Designing an antibody against a Prochlorococcus thioredoxin family protein

The surface this antibody Fv covers on its target, a thioredoxin family protein from Prochlorococcus, spans several strands, a highly charged loop and part of a helix. All structures and binding effects here are computed, not measured.

Target: MKIFIFVRQGCCLCDSLKNKLAKINLDELFPNLVELKEIDIDRVDLYKDKYKKYDYEVPVIAVEGIRSNEIIELPRISPRLKDDQLKNWFQKNINTILNK

Starting design: VH: QVQLVQSGAEVKKPGSSVKVSCKASGYTGDLYLDSWVRQAPGQGLEYLGYIAPFLGTQNYNEKFKGRVTITADKSTSTAYMELSSLRSEDTAVYYCARASADSSKPNSELVWGQGTMVTVSS VL: DVVMTQSPLSLPVTLGQPASISCRSSQSLLDSNGFSYLNWFQQRPGQSPRRLIYKATFRASGVPDRFSGSGSGTDFTLKISRVEAEDVGVYYCMQTSHGGTTFGQGTKLEIK

Co-folded model of the target and the binder:
Amino acid sequence: MKIFIFVRQGCCLCDSLKNKLAKINLDELFPNLVELKEIDIDRVDLYKDKYKKYDYEVPVIAVEGIRSNEIIELPRISPRLKDDQLKNWFQKNINTILNK
Amino acid sequence: QVQLVQSGAEVKKPGSSVKVSCKASGYTGDLYLDSWVRQAPGQGLEYLGYIAPFLGTQNYNEKFKGRVTITADKSTSTAYMELSSLRSEDTAVYYCARASADSSKPNSELVWGQGTMVTVSS
Amino acid sequence: DVVMTQSPLSLPVTLGQPASISCRSSQSLLDSNGFSYLNWFQQRPGQSPRRLIYKATFRASGVPDRFSGSGSGTDFTLKISRVEAEDVGVYYCMQTSHGGTTFGQGTKLEIK
């Protein structure tokens, strides 16, 4: 399983999410997690149009699908989620994708 | 340093297909996009499409929709471009190019293959 | 479909003199982050293309500082402050702001 986090520089919500993620260990939560990658949607300059839909929606979390190479977006995360709620949020949303 | 090595020149008949390979040598990681561009003799550059293996997505120039297929083999770091129903106007040099989507890499990092001449003639 | 129009298509220049190439887009290339996703490429005779400029104004790694890009939105310029013999080739602009990446027609730079 791969997790992608789409972000922009100067995004306060993106910075908040990154700080919360540093406090939880996703590897222990998901032993099948191969990779957690941050993608700056403004740095992929040759194909910016692909990420243009995220310009006003960052941070966006997506998971690589198990049966296809499609990226499946998770719901937009509430900026008011606390650190312990974030762990449960990941568990719920990723397990829903993995069980399909 | 990354190098892209393309398959050799090909001569094809109209109506057939061609599949050009583009293999990366050197370490690139998984966060890359491979694009394909062609250039007919004496003409400008024309975009065909790209593949982003880490996203599992492809994109094609609408002009070639239905005739072009771009694939990748992540285990060999090789991209492929297949063009079907070949016509004489498909005679061109075909290039692959690799860009990094890795946020820790310089944005200026773009590597080109040496080009593959495809000639379509009776 | 975004059309990229270059001017001039042929550019003879005396060694040591400046050169300027224009590129116009049929649609704005300006993104919400304030950048325009416009690239400039150089293709020397018999070689693969090489990126000179990205995001309209940023020089790619290893590109001499005599090359500069300017412009935003729809109108862009590539400048060479002092043309050298090695600058002979064809120059292309390319947009990546809209679906279906598109190139300009090319500008052939030649030494008089």
């Amino acid at each position: 399983m791969k997790i992608f986090i789409f972000v922009r520089q100067g995004c306060c919500l993106c910075d908040s999410l990154k700080n919360k993620l540093a406090k939880i260990n996703l590897d222990e939560l998901f032993p099948n997690l191969v990779e957690l990658k941050e993608i700056d949607i403004d740095r992929v300059d040759l194909y910016k149009d692909k990420y243009k839909k995220y310009d006003y929606e960052v941070p966006v979390i997506a998971v690589e699908g198990i049966r296809s190479n499609e990226i499946i977006e998770l719901p937009r995360i509430s900026p008011r989620l606390k650190d312990d709620q974030l762990k449960n949020w990941f568990q719920k949303n990723i397990n829903t994708i993995l069980n399909k | 340093q990354v190098q892209l090595v393309q398959s050799g020149a090909e001569v094809k008949k109209p109506g057939s297909s061609v599949k050009v390979s583009c293999k990366a040598s050197g370490y690139t990681g998984d966060l890359y996009l491979d694009s394909w561009v062609r250039q007919a003799p004496g003409q400008g550059l024309e975009y065909l499409g790209y593949i982003a293996p880490f996203l599992g997505t492809q994109n094609y120039n609408e002009k070639f929709k239905g005739r072009v297929t771009i694939t990748a083999d992540k285990s060999t770091s090789t991209a492929y471009m297949e063009l079907s129903s070949l016509r004489s106007e498909d005679t061109a040099v075909y290039y692959c190019a690799r860009a990094s989507a890795d946020s820790s890499k310089p944005n200026s990092e773009l590597v080109w293959g040496q080009g593959t001449m495809v000639t379509v003639s009776s | 479909d975004v059309v990229m129009t270059q001017s001039p298509l042929s550019l003879p220049v005396t060694l040591g003199q400046p050169a300027s190439i224009s590129c116009r887009s049929s649609q704005s290339l300006l993104d919400s982050n304030g950048f325009s996703y416009l690239n400039w490429f150089q293709q020397r005779p018999g070689q693969s293309p090489r990126r000179l400029i990205y995001k309209a104004t940023f020089r790619a790694s290893g590109v001499p500082d005599r090359f500069s890009g300017s412009g935003s939105g729809t109108d862009f310029t590539l400048k060479i402050s002092r043309v050298e013999a090695e600058d002979v080739g064809v120059y292309y602009c390319m947009q990546t702001s809209h679906g279906g990446t598109t190139f300009g027609q090319g500008t052939k730079l030649e030494i008089k």

Binder residues are marked HC (heavy chain) or LC (light chain), and unmarked residues are the target's. Numbering is sequential along each chain. The starting design is the first lead.

1. HC L31 rests against F4 and K37, while LC Y37 touches D45 and K48 and hydrogen-bonds to the D42 backbone. What do HC L31Q and LC Y37W do? Prediction: The mutant comes out behind. It cannot be placed reliably, so contacts offer no explanation.

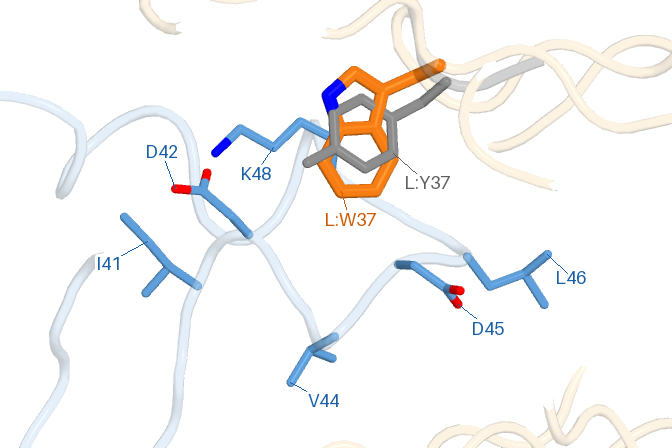
LC Y37W near D42, D45 and K48, with the old side chain gray, the new orange and target residues blue. In every panel, a dashed line is a polar contact in that particular model; the text follows the consensus of the predictions, so the two can differ.

2. What about HC F54M, LC D31M and LC Y37R, which replace a contact with I39, salt bridges to R8 and K48, and the D42 hydrogen bond, respectively? Prediction: Modelled affinity decreases sharply. The pose is uncertain, but losing two rings and a charge pairing may be costly.

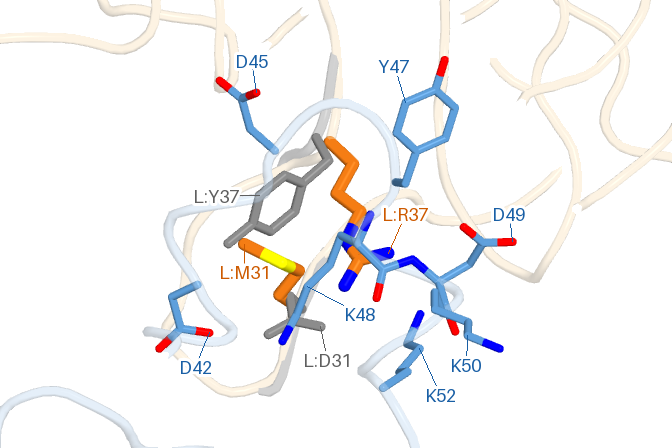
LC Y37R and LC D31M near D42, D45 and K48.

3. HC F54 touches I39, HC S103 hydrogen-bonds to D40, and the backbones of HC S103 and HC K105 bond to R43. How do HC F54L, HC S103T and HC K105T fare? Prediction: The mutant comes out about level and is not kept. Leucine reaches F4 and I71, and HC T103 bonds to the E38 backbone, but HC T105 only grazes R43. Gains and losses may cancel.

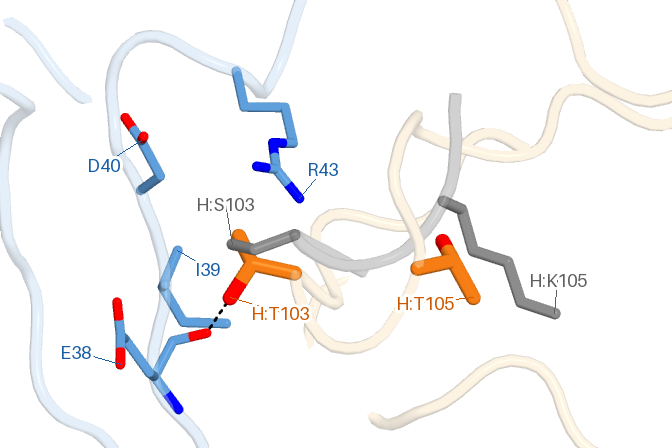
HC S103T and HC K105T near E38, D40 and R43.

4. HC S35 hydrogen-bonds to Y47, HC F54 touches I39 and HC S104 brushes R43. What follows from HC S35R, HC F54L and HC S104T? Prediction: Expected affinity decreases, and no dependable pose emerges. Arginine may be too bulky for the serine's place.

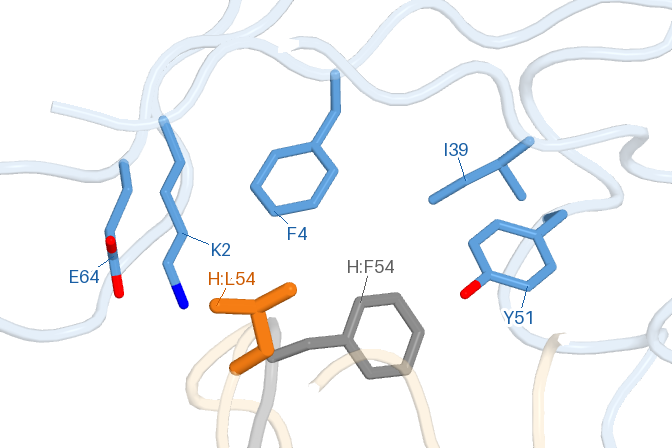
HC F54L near F4, I39 and Y51.

5. LC D31 pairs with R8 and K48, LC T96 bonds to the backbone of D45, K48 and D49, and LC H98 skims D49 and K52. What do LC D31S, LC T96S and LC H98V bring? Prediction: This mutant falls behind. Lost salt bridges could be responsible, though its placement is unresolved.

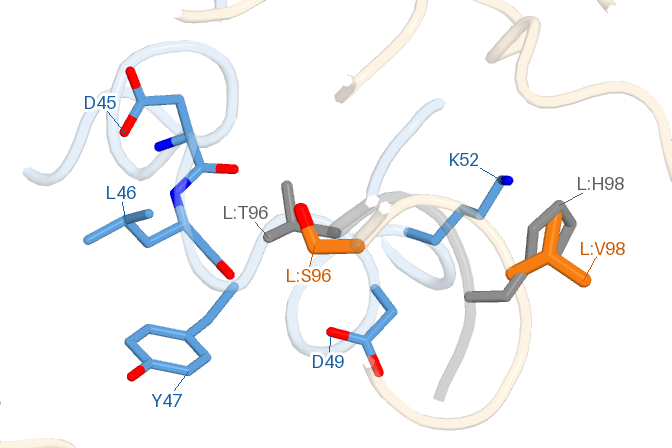
LC T96S and LC H98V near D45, L46 and D49.

6. In CDR-H1, HC L31 lies against F4 and K37, and HC L33 against Y47. What happens with HC L31E and HC L33F? Prediction: The mutant comes out ahead and becomes the current lead. Glutamate keeps both contacts and adds salt bridges to the strand lysines K2 and K37, despite nearby E35. Phenylalanine spans V44, Y47 and Y51. Charge pairing and broader packing may both help, but their shares cannot be separated.

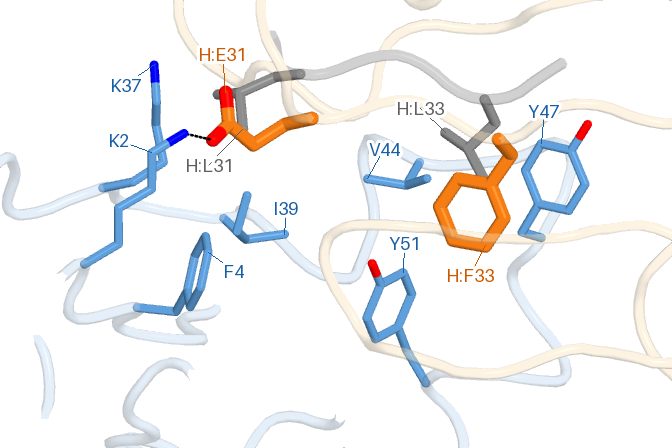
HC L31E and HC L33F near K2, K37, V44 and Y47.

7. In CDR-H3, HC D102 pairs with K37 and HC S103 hydrogen-bonds to E38, D40 and R43, while on the other chain LC H98 grazes D49 and K52. What of HC D102V, HC S103T and LC H98V? Prediction: Computed affinity increases greatly, and all three join the current lead. Valine leans on K37, its backbone bonding to R43. Threonine hydrogen-bonds to E38 and fits against E38 and D40, while LC V98 makes no lasting contact. The binder resettles, turning HC F33 from Y47 and Y51 toward R43 and bringing HC Y50 to V44 and D49. A closer fit along the strand is a plausible cause, though no replacement is isolated.

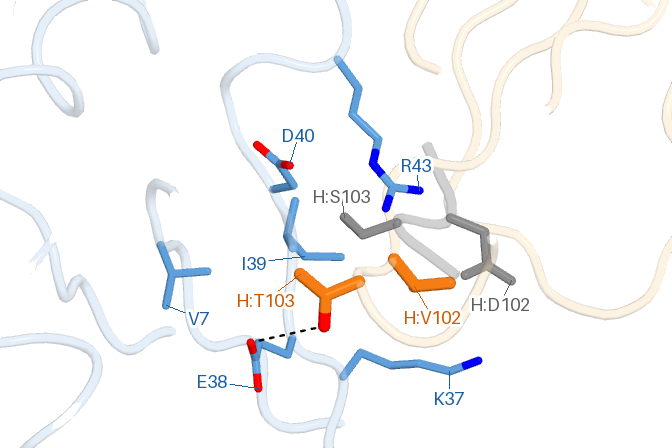
HC D102V and HC S103T near K37, E38, D40 and R43.

8. HC L55 sits against F6 and Y51, and LC F35 against Q9. How do HC L55V and LC F35H compare? Prediction: The mutant lands far behind. In an altered pose, valine trades F6 for I71, histidine loses Q9, and HC Y50 leaves V44 and D49. The smaller side chains may lack reach.

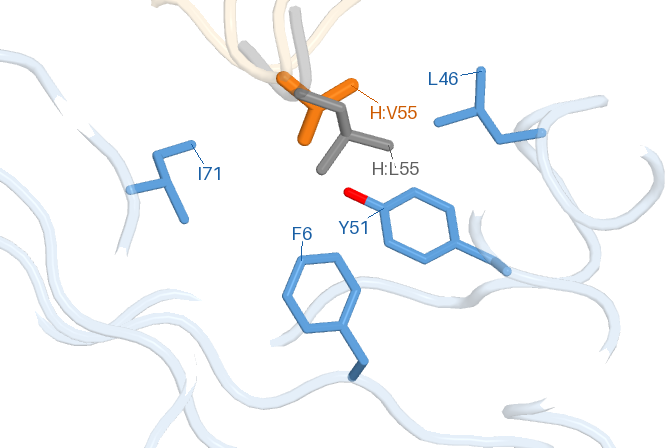
HC L55V near F6, Y51 and I71.

9. HC E31 pairs with K2 and K37, LC N33 hydrogen-bonds to D42, and LC K55 to Q9. What results from HC E31A, LC N33Q and LC K55L? Prediction: Modelled affinity decreases steeply. No pose is trustworthy, but alanine and leucine cannot make the polar side-chain bonds they replace, which probably matters.

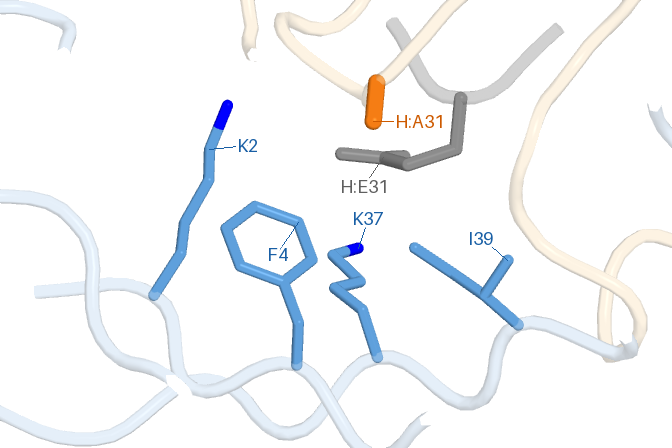
HC E31A near K2, F4 and K37.

10. Besides its salt bridges, HC E31 touches F4 and I39. HC T57 hydrogen-bonds to D49, and the LC G100 backbone to D45. What do HC E31D, HC T57D and LC G100T do? Prediction: They put the mutant far behind. The binder moves, HC D31 touches only K37, HC D57 pairs with K50 but loses D49, and LC T100 loses D45. At HC 31, charge without length may be insufficient.

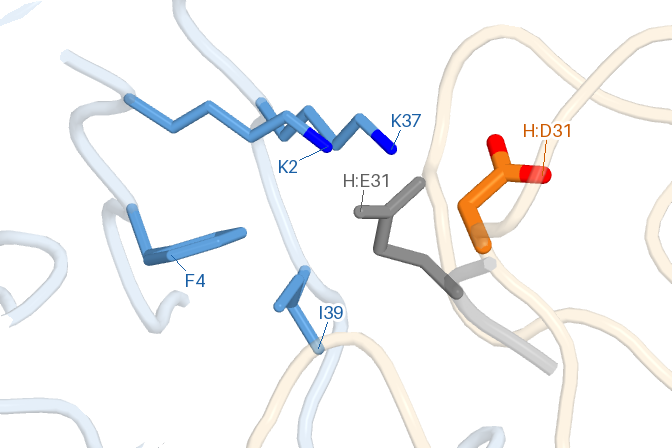
HC E31D near K2, K37 and I39.

11. What if HC L55R and LC G100L replace the leucine on F6 and Y51 and the glycine bonded to D45? Prediction: Expected affinity decreases greatly, leaving the pose undetermined. A charge on the aromatic patch and bulk in a glycine's place are both suspects.

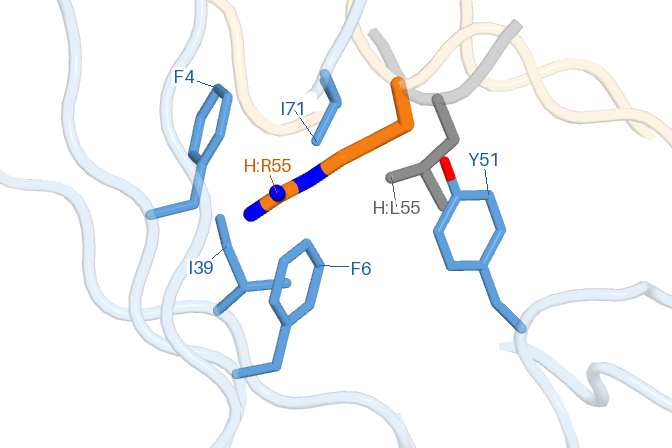
HC L55R near F4, F6 and Y51.

12. HC D30 pairs with K2, and HC F33 lies on R43 and V44. Where do HC D30E and HC F33W leave the design? Prediction: It comes out far behind, with no reliable placement. Both replacements add size, so crowding is possible.

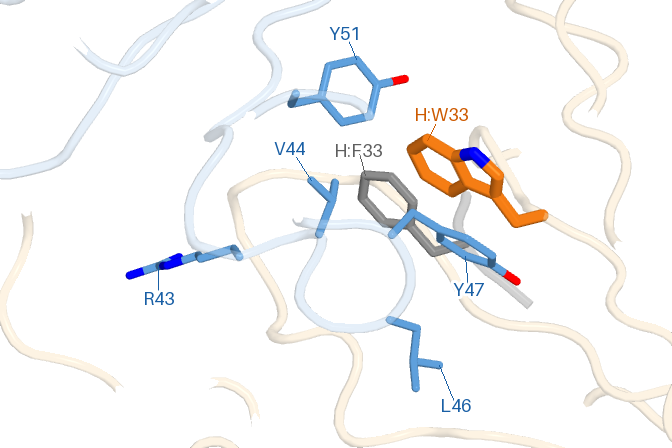
HC F33W near R43, V44 and Y47.

13. HC F54 covers F4 and I39, HC L55 covers F6 and Y51, and LC G100 bonds to D45. What about HC F54L, HC L55D and LC G100P? Prediction: Computed affinity decreases sharply. As the binder repositions, leucine exchanges I39 for I71, aspartate leaves the aromatic rings for K50, and proline loses D45. The new salt bridge apparently cannot repay these losses.

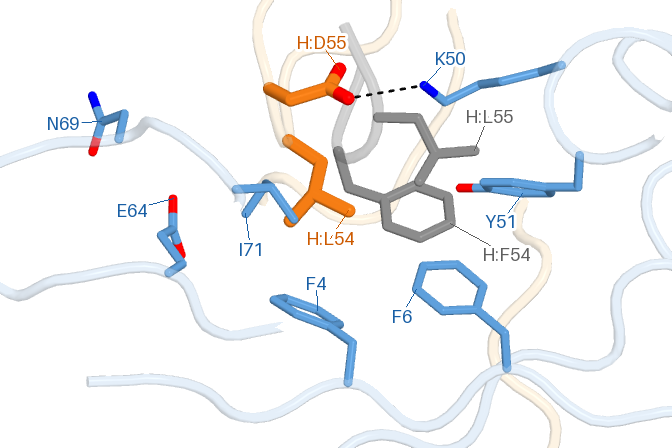
HC F54L and HC L55D near F4, F6 and K50.

14. With HC E31 paired to K2 and K37, and HC T57 bonded to D49, how do HC E31I and HC T57D fare? Prediction: The mutant finishes far behind, in a changed pose. Isoleucine retains only F4, and aspartate again gains K50 while losing D49. Lost lysine pairing and repulsion from D49 could each contribute.

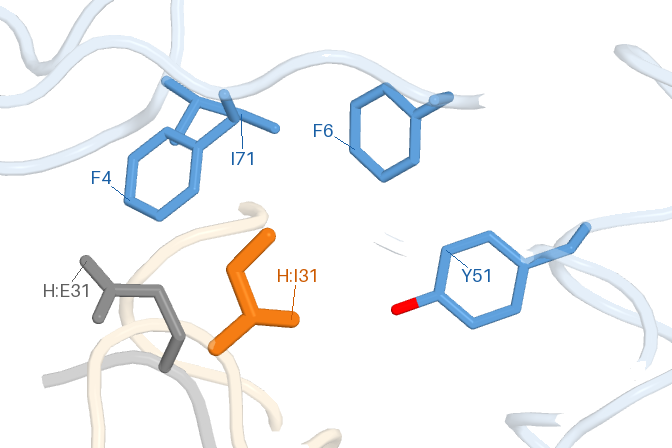
HC E31I near F4, F6 and Y51.

15. HC K105 bonds to R43 through its backbone, and LC K55 hydrogen-bonds to Q9. What comes of HC K105E and LC K55Y? Prediction: A large decrease in modelled affinity follows. Glutamate keeps the backbone bond, tyrosine merely brushes Q9 and the loop, and a displaced HC Y50 loses V44 and D49. Removing two positive charges may suit this aspartate-rich loop poorly.

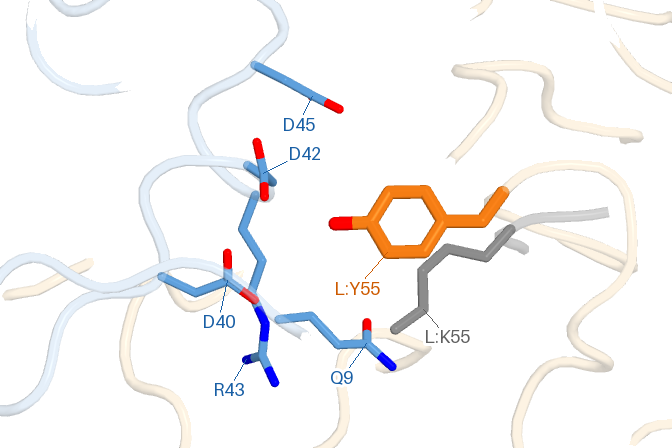
LC K55Y near Q9, D40, D42 and D45.

16. HC V102 rests on K37, and LC D31 pairs with R8 close to D42 and D55. What do HC V102Y and LC D31E change? Prediction: The mutant drops far behind. The larger side chains may fit poorly, but without a credible pose the cause stays open.

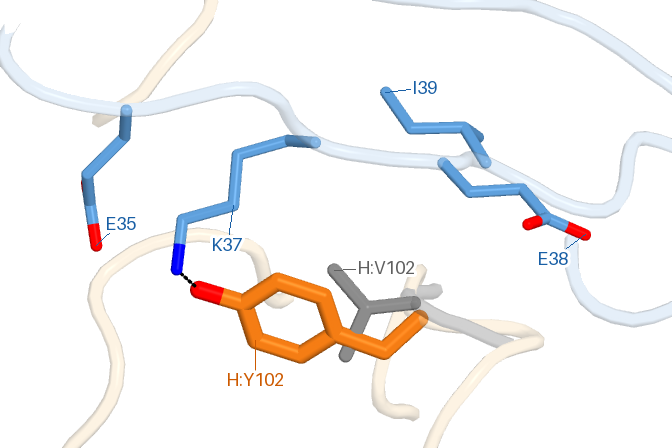
HC V102Y near E35, K37 and E38.

17. HC L55 touches F6 and Y51, LC Y37 hydrogen-bonds to D42, and LC T96 now only grazes D45. What follows from HC L55M, LC Y37N and LC T96L? Prediction: Expected affinity decreases greatly, and the binder shifts. Methionine preserves both contacts and LC L96 remains marginal, while asparagine loses D42, making that loss a likely contributor.

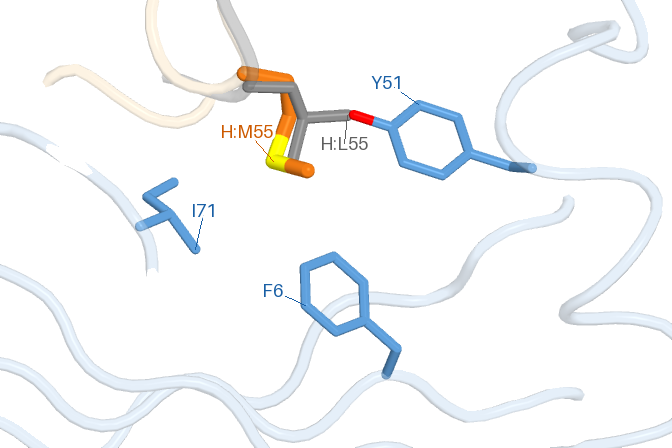
HC L55M near F6, Y51 and I71.

Mutant 7 is the best design, far ahead of the start in the prediction and with a confidently modelled interface. It carries HC L31E, HC L33F, HC D102V, HC S103T and LC H98V.

Final design: VH: QVQLVQSGAEVKKPGSSVKVSCKASGYTGDEYFDSWVRQAPGQGLEYLGYIAPFLGTQNYNEKFKGRVTITADKSTSTAYMELSSLRSEDTAVYYCARASAVTSKPNSELVWGQGTMVTVSS VL: DVVMTQSPLSLPVTLGQPASISCRSSQSLLDSNGFSYLNWFQQRPGQSPRRLIYKATFRASGVPDRFSGSGSGTDFTLKISRVEAEDVGVYYCMQTSVGGTTFGQGTKLEIK

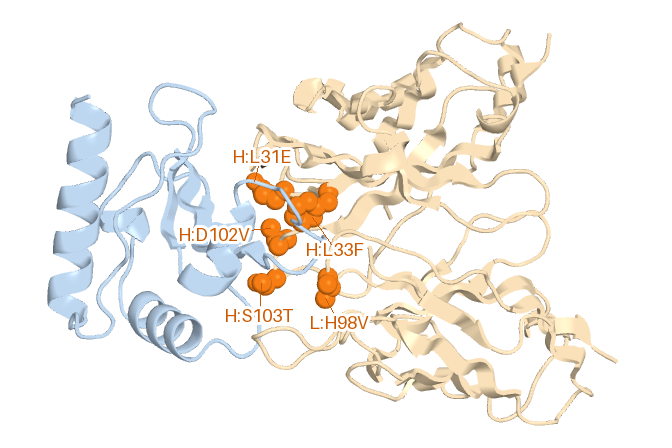
The final complex, with the target pale blue, the binder pale orange and side chains changed from the start as orange spheres.

Because replacements always come in groups, the preferences at single positions are inferences. The predictions favor glutamate at HC 31, long enough to reach K2 and K37, and phenylalanine at HC 33 against R43 and V44. They favor compact, branched valine and threonine at HC 102 and HC 103 along K37 to D40, and hydrophobic HC F54 and HC L55 over F4, F6, I39 and Y51.

Around the loops, they favor keeping the polar partners: HC Y50 and HC T57 for D49, LC D31 for R8, LC K55 for Q9, LC N33 and LC Y37 for D42, and the LC G100 backbone for D45. They argue against charge at HC 55, aspartate at HC 57, a side chain at LC 100, and further bulk at HC 33 or HC 102.